A helical minibinder against a DUF2378 family protein

A tyrosine stands among leucines and valines on one helix of our target, a DUF2378 family protein from a Myxococcales bacterium. Nothing here has been measured: the structures and the effects on binding all come from computation.

Here is the target: MSGGVPMVAGSNLTVSRRVARDIVGPVVFEAVLAELSSEERASYMDSTAVSWVPVAHIDAVMERLAQRSGRVPEELVMELTRRVQEEMLHTLYRVLMRVTTDAALIERTQTFYAKVYDTGTLSSVFPAPGRCEVTLSGWPSISNLQIAGLGAGVETTLRCAGRKEARVHGRRADDGAFYQCAWRR

And here is the starting binder: GKEEKELMKAYDEKERKIEKWAKKWLKIIDENGGLTPKQSEKAWNEELKIWKEYDEARDKIYAKYA

Predicted structure:
């Protein structure tokens, strides 16, 4: 599919564009679009639900949005990810997640991940009540933006799964990233 | 092009199946006041099957136009 470069699914980009524009405002959003290379712009603006686009192109868009809006790039990506995921999450997924056991979530972690990324493997364990550890492997070149975005995604998923006020702290690891997750029981 | 149209058709079929799946299970939840663990597992397995069928259809289309 990708030919070896990390790719992300385009299925959420329509919502992502609208939410990004809402966050930074239309003037900043249009200025960023004008600065993009033709390849970056096509990936971000012209992709469809069936597209797979280079992660690097999305990172470039996010970096420029942050720069032009005076935001920390990782914070922008985290906010965007939370809002997009909340909007895209079908009602049944929310209900199912709230009643899904830790064991079932562990078994399905990679399945959820692979809908979005073609690179890396995501796994999880629940080592104690109120604790989860999430490991991304097979993507040592992952950007800091994607590490932050994935952390926000994991946090949003845990909160939707009934782990209220879940907090996720991520860091770079040798083969990708590692996330420590905690919530109140 | 032809490849993109075929990909969109497969994607739309997957979305139609997901919508049917969601309506079915939300009705069961509403009628029963929730799901048992066994029912929850069945719902997730059905969702996985829909995605697997879509992935296979997509991969066949990629191979056709490679």
């Amino acid at each position: 599919m990708s030919g070896g470069v990390p790719m992300v699914a385009g299925s959420n980009l329509t919502v992502s564009r609208r939410v990004a524009r809402d966050i930074v405002g239309p003037v900043v959003f249009e200025a960023v679009l004008a600065e993009l290379s033709s390849e970056e712009r096509a990936s971000y603006m012209d992709s469809t639900a069936v597209s797979w686009v280079p992660v690097a192109h999305i990172d470039a868009v996010m970096e420029r949005l942050a720069q032009r809006s005076g935001r920390v790039p990782e914070e922008l990506v985290m906010e965007l990810t939370r809002r997009v995921q909340e909007e895209m999450l079908h009602t049944l997924y929310r209900v199912l997640m709230r009643v899904t056991t830790d064991a079932a979530l562990i078994e399905r972690t990679q399945t959820f991940y692979a809908k979005v990324y073609d690179t890396g493997t995501l796994s999880s364990v629940f080592p104690a009540p109120g604790r989860c550890e999430v490991t991304l492997s097979g993507w040592p070149s992952i950007s800091n933006l994607q590490i932050a975005g994935l952390g926000a995604g994991v946090e949003t998923t845990l909160r939707c799964a009934g782990r209220k006020e879940a907090r996720v702290h991520g860091r770079r690891a040798d083969d990708g990233a590692f996330y420590q997750c905690a919530w109140r029981r | 092009g032809k490849e993109e149209k075929e990909l969109m058709k497969a994607y739309d079929e997957k979305e139609r199946k997901i919508e049917k799946w969601a309506k079915k299970w939300l009705k069961i939840i509403d009628e029963n006041g929730g799901l048992t663990p066994k029912q929850s597992e069945k719902a997730w397995n059905e969702e996985l099957k829909i995605w697997k069928e879509y992935d296979e259809a997509r991969d066949k289309i990629y191979a056709k136009y490679a």

That tyrosine is the target's Tyr93, and with Leu92, Val95 and Leu96 it makes a largely hydrophobic patch. Trp21 and Trp25 on the binder's first helix reach this patch, as does Trp44 on its second. Elsewhere, binder Leu7, Met8 and Tyr11 gather around Val50 in a target loop. All substitutions are in the binder, and we compare each mutant with the parent, the best design so far.

As long as A22F and E47H are included, the binder is predicted to track the parent closely. Phe22 reaches beyond target Leu92 to His90 and Tyr93. His47 keeps the hydrogen bond to Tyr93 but gives up the glutamate's salt bridge with target Lys115. Gains and losses may cancel, and the parent stays.

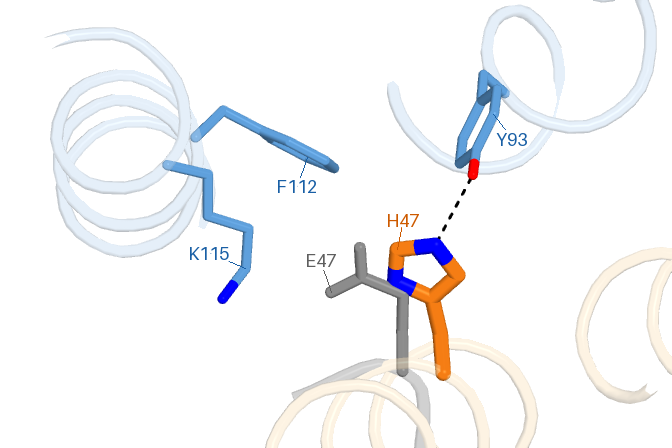
E47H beside target Tyr93, Phe112 and Lys115, with the old side chain gray, the new one orange and the target's residues blue. These views use one predicted model apiece and draw its polar contacts as dashes; some don't hold up in repeat predictions, and the text doesn't count them.

Applied to the parent, L7F with S40D disfavors predicted binding. Phe7 meets target Val50 just as leucine did. Asp40 turns a glancing contact into a hydrogen bond with target Thr100 and a salt bridge with Arg108. But the binder's Trp21, Ala43 and Trp44 each lose contact with part of the hydrophobic patch, which may cost more.

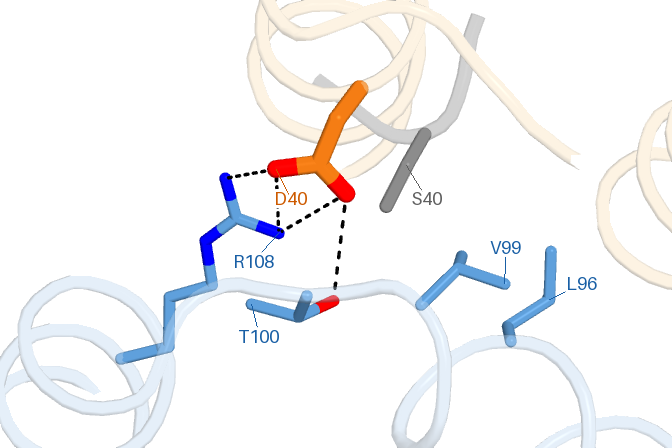
S40D with target Leu96, Val99, Thr100 and Arg108.

Modelled binding after L7F, Y11W, L35F and W44F deteriorates sharply. Trp11 and Phe35 both gain contacts, but look at position 44. Tryptophan spans target Tyr93, Leu96, Met97, Arg108 and Phe112 and hydrogen-bonds to Thr100. Phenylalanine, smaller and without a donor, keeps only Arg108, making it the likeliest culprit.

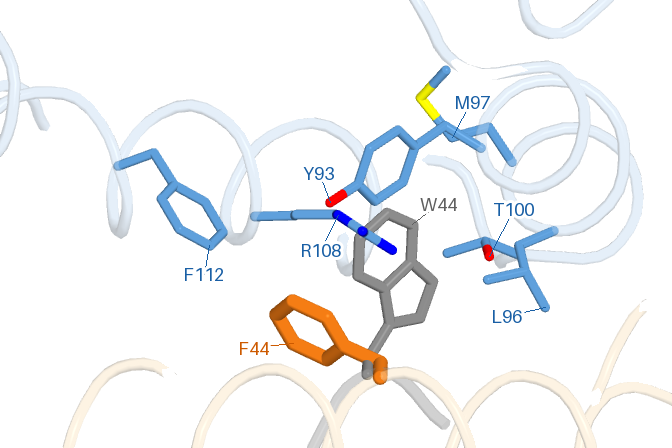
W44F with target Tyr93, Leu96, Met97, Thr100, Arg108 and Phe112.

With E4D and W51E, the binder is expected to match the parent, which we keep. Asp4 loses a faint touch on the target loop. Glu51 lies against target Lys115, as tryptophan did, and adds a salt bridge, so charge pairing can apparently stand in for the ring.

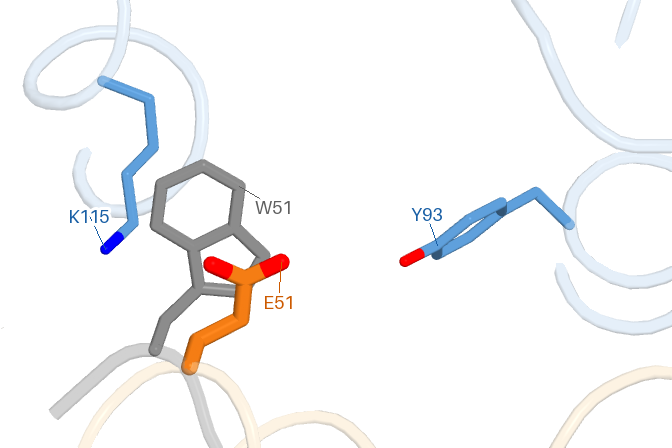
W51E with target Tyr93 and Lys115.

Together, M8Y, E41Q, W44Y and N45W work against predicted binding. Tyr8 adds target Thr48, while Gln41 and Trp45 find no lasting partner. Tyr44 holds only Arg108, and the binder shifts. Again a smaller ring seems unable to cover what tryptophan does.

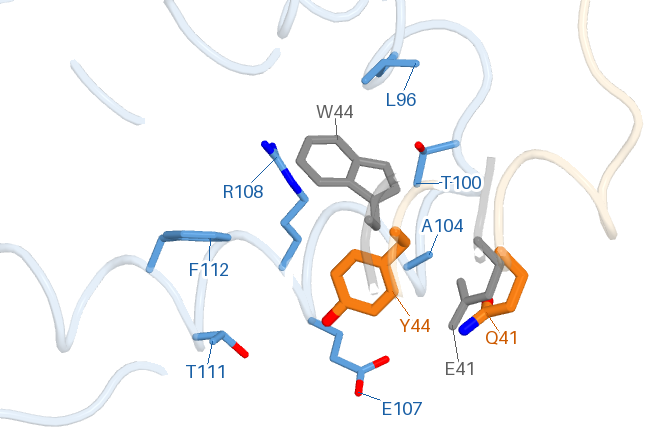
W44Y and E41Q near target Leu96, Thr100, Arg108 and Phe112.

After E4K, Y11W and I18P, computed binding falls steeply. The binder can no longer be placed reliably, so we have no new contacts to read. Proline lacks the backbone hydrogen a helix needs, and Pro18 may disrupt the first helix, though it is not tested alone.

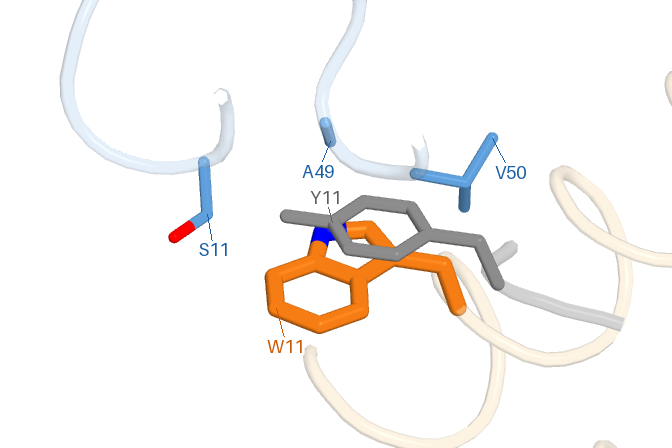
Y11W with target Ser11, Ala49 and Val50.

Carrying E4K, L35V, W51F and Y54V, the binder is predicted to fall far short of the parent, and its placement is uncertain. Of the original residues, only Trp51, against target Lys115, makes a substantial contact. The contacts do not explain so large a loss.

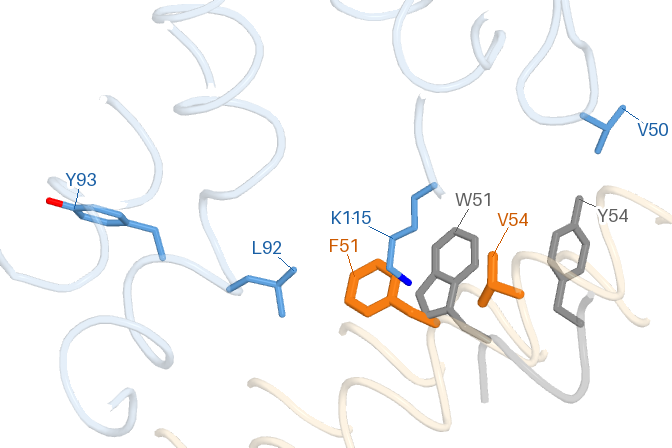
W51F and Y54V with target Val50, Leu92, Tyr93 and Lys115.

The combination Y11F, L26M, E47D and Y54V strongly disfavors modelled binding, leaving no dependable arrangement. In the parent, Leu26 rests on target Leu92 and Glu47 links Tyr93 and Lys115. Aspartate may be too short for that reach, but we cannot apportion the blame.

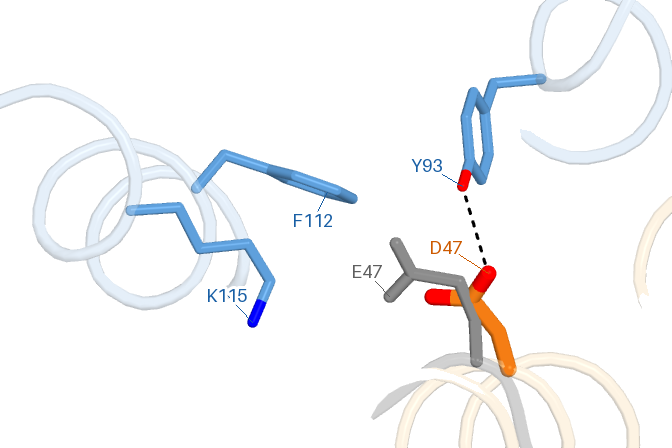
E47D with target Tyr93, Phe112 and Lys115.

Predicted binding after W21E and A22S is much weaker, and no trustworthy complex emerges. Trp21 normally covers target Leu92, Tyr93 and Leu96, with Ala22 also touching Leu92. Charged and polar replacements are presumably poor partners for that greasy surface.

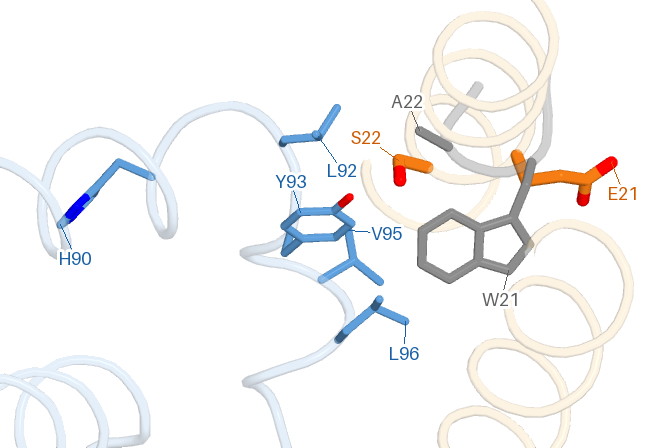
A22S and W21E with target His90, Leu92, Tyr93, Val95 and Leu96.

Given L7W, M8W, W44I and E47W, we expect the binder to lag far behind the parent. Its position is again unresolved. The broad contacts of Trp44 and the charge of Glu47 are removed, and adding large rings elsewhere apparently does not compensate.

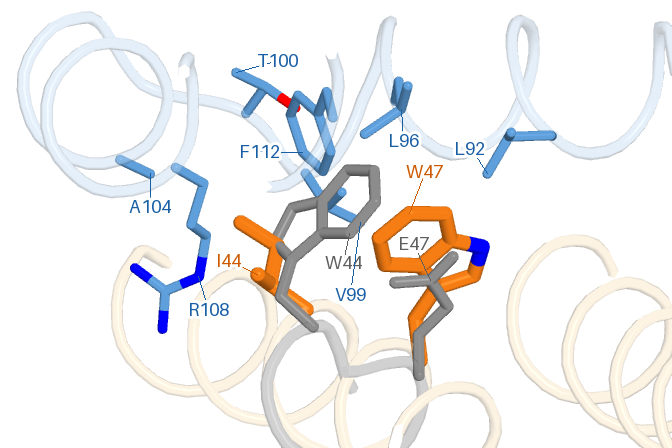
W44I and E47W near target Leu92, Leu96, Thr100, Arg108 and Phe112.

Introduced together, W25I, W51E, Y54W and R58N lower predicted binding. Glu51 again pairs with target Lys115, while Trp54 and Asn58 make no lasting contact. Ile25 loses the tryptophan's hold on target Leu92. Since W51E was tolerated earlier, that loss is a reasonable suspect.

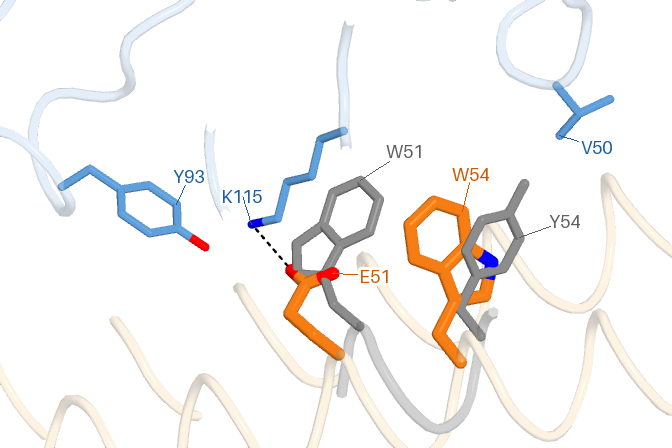
W51E and Y54W with target Val50, Tyr93 and Lys115.

Modelled binding after P37E and E47Q improves, and this mutant becomes the parent. Glu37 reaches target Thr101, where proline had no partner. Gln47 leaves Tyr93 and Lys115 for Leu92 and Leu96, and the binder resettles with Trp21 and Trp25 against target Val95. A neutral amide may suit these leucines better than a charge, though either substitution could be responsible.

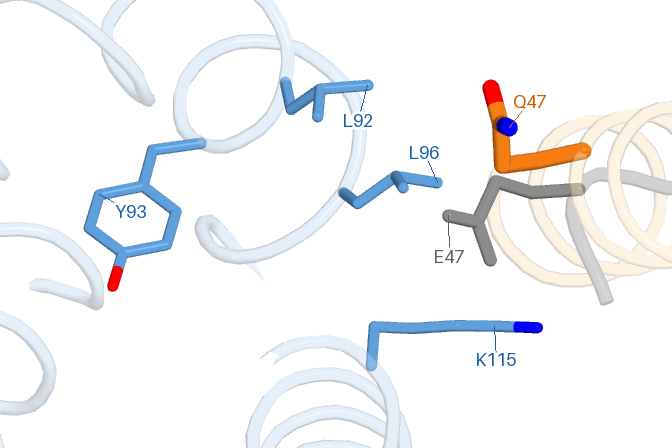
E47Q with target Leu92, Tyr93, Leu96 and Lys115.

With W21Y and W44Y included, the binder is predicted to underperform this new parent badly. Tyr21 keeps target Val95 but loses Leu92 and Leu96. Tyr44 retains Leu96 and Arg108, and its hydrogen bond moves from Glu107 to Thr111. Being aromatic seems insufficient for at least one of these positions.

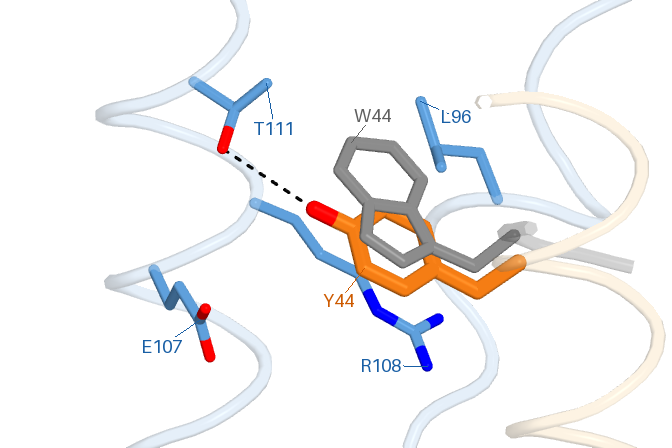
W44Y with target Leu96, Glu107, Arg108 and Thr111.

Applied to the parent, Y11W, E37Q, S40A and L48D favor predicted binding, and we carry all four forward. Trp11 adds target Ser11 to Ala49 and Val50. Gln37 loosens from Thr101, Ala40 gives up the serine's hydrogen bonds to Arg108, and Asp48 takes up that arginine in a salt bridge. The binder moves, returning Trp21 to Tyr93 and Trp25 to Leu92. Notice that Y11W also appeared in two losing mutants, so a group's result says little about any one member.

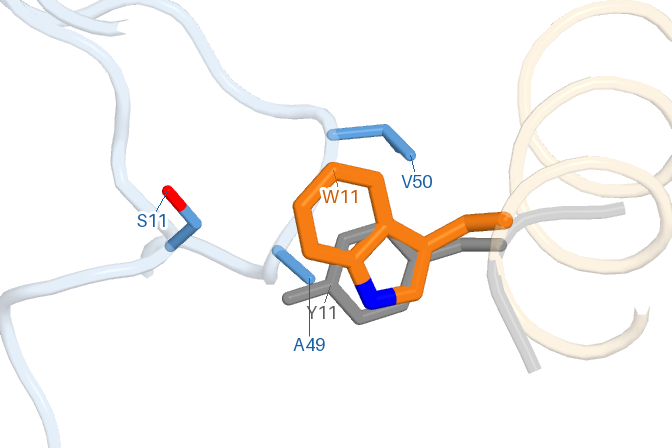
Y11W with target Ser11, Ala49 and Val50.

Computed binding after E4L, L35F, A40H and D48W drops sharply. Phe35 and His40 bring bulk against target Leu96, and Trp48 spreads over Arg108, Thr111 and Phe112. But the salt bridge is gone, as is the hydrogen bond from Glu4 to target Thr48, and Trp44 slips off Tyr93. The added surface apparently cannot repay those losses.

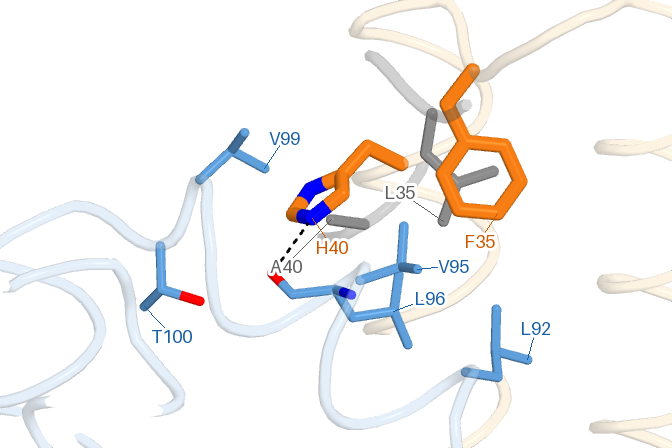
A40H and L35F with target Leu92, Val95, Leu96, Val99 and Thr100.

As long as A22V and A43V are present, the binder is expected to trail the parent by a wide margin. Val22 gains target Val95, but Val43 loses the alanine's contact with Leu96, and Trp44 loses Met97. Branched side chains may hold the helices away from the patch, and valine is also a poorer helix former.

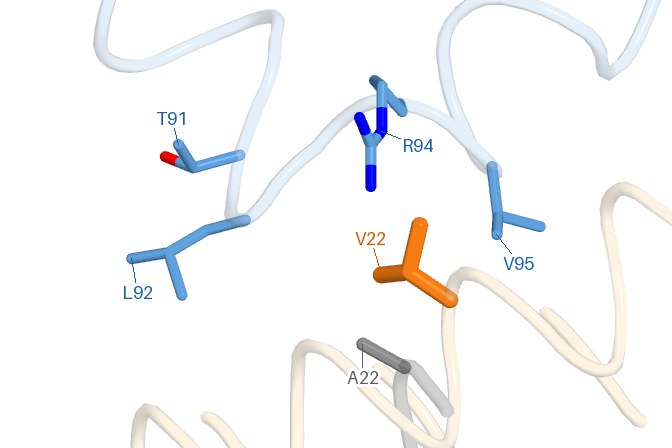
A22V with target Thr91, Leu92, Arg94 and Val95.

Together, I29V, L35V and Q37E strengthen predicted binding, giving us a new parent. Val29 keeps target Val95 but releases Leu92. Val35, in the binder's loop, now only brushes the patch, and Glu37 stays as peripheral as glutamine. Smaller side chains might ease the fit, but the contacts do not explain the gain.

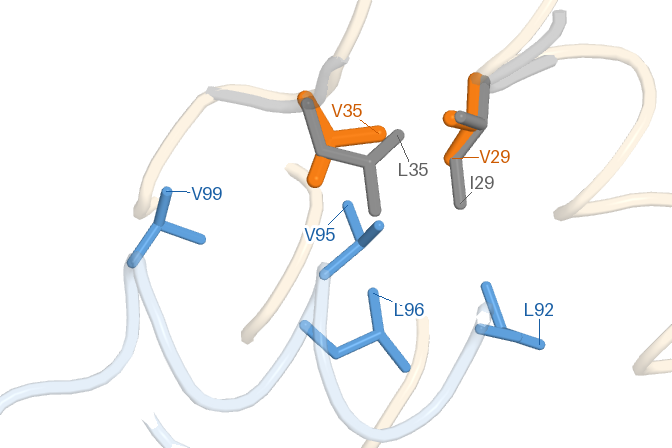
L35V and I29V with target Leu92, Val95, Leu96 and Val99.

Modelled binding after A22M and A43I deteriorates. Met22 engages target Leu92 and Val95, but Ile43 moves from Leu96 to Val99, and binder Ala40 loses Leu96 too. Because phenylalanine was tolerated at position 22 in an earlier mutant, crowding at position 43 is the more plausible cause.

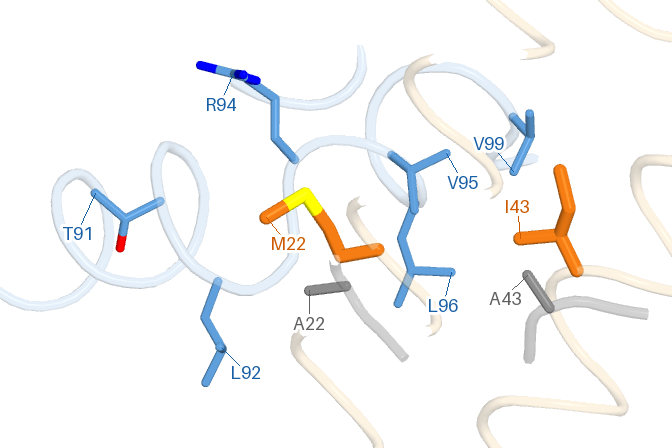
A22M and A43I with target Thr91, Leu92, Arg94, Val95, Leu96 and Val99.

The best design, then, carries Y11W, I29V, L35V, P37E, S40A, E47Q and L48D. It is predicted to bind far better than the start, with a confidently modelled interface.

Here is its sequence: GKEEKELMKAWDEKERKIEKWAKKWLKIVDENGGVTEKQAEKAWNEQDKIWKEYDEARDKIYAKYA

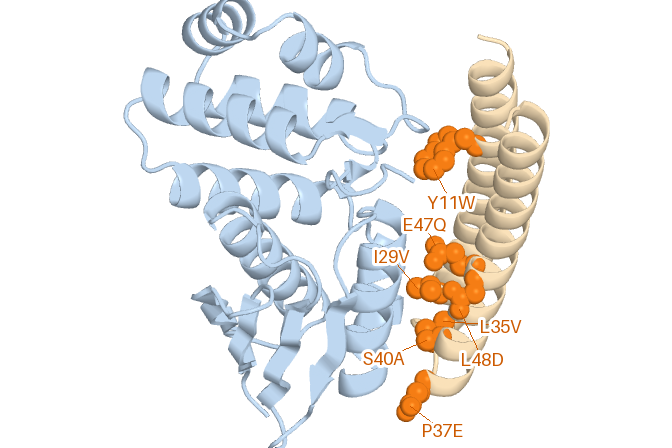
The final complex, with the target pale blue, the binder pale orange and side chains that differ from the start as orange spheres.

So what does this target want? The predictions favor broad hydrophobic cover of its Leu92, Tyr93, Val95 and Leu96, supplied by binder tryptophans at 21, 25 and 44 and supported by Leu26 and Val29. Trp44 also reaches target Met97 and Arg108 and hydrogen-bonds to Thr100. Beside it, they favor alanines at 40 and 43, close against target Leu96. At the other contact, binder Leu7, Met8 and Trp11 cover target Val50.

Around these patches, the favored design has matched polar partners: binder Glu4 for target Thr48, Gln47 for Tyr93, Asp48 for Arg108, and Asp55 for Lys115, where Trp51 also rests.

The predictions argue against shrinking the tryptophans at 21, 25 and 44, adding bulk at 35, 40 or 43, and putting proline inside the first helix. These preferences are inferred from substitutions made in groups, but across them, new contacts seldom pay when the binder loosens its hold on the central patch.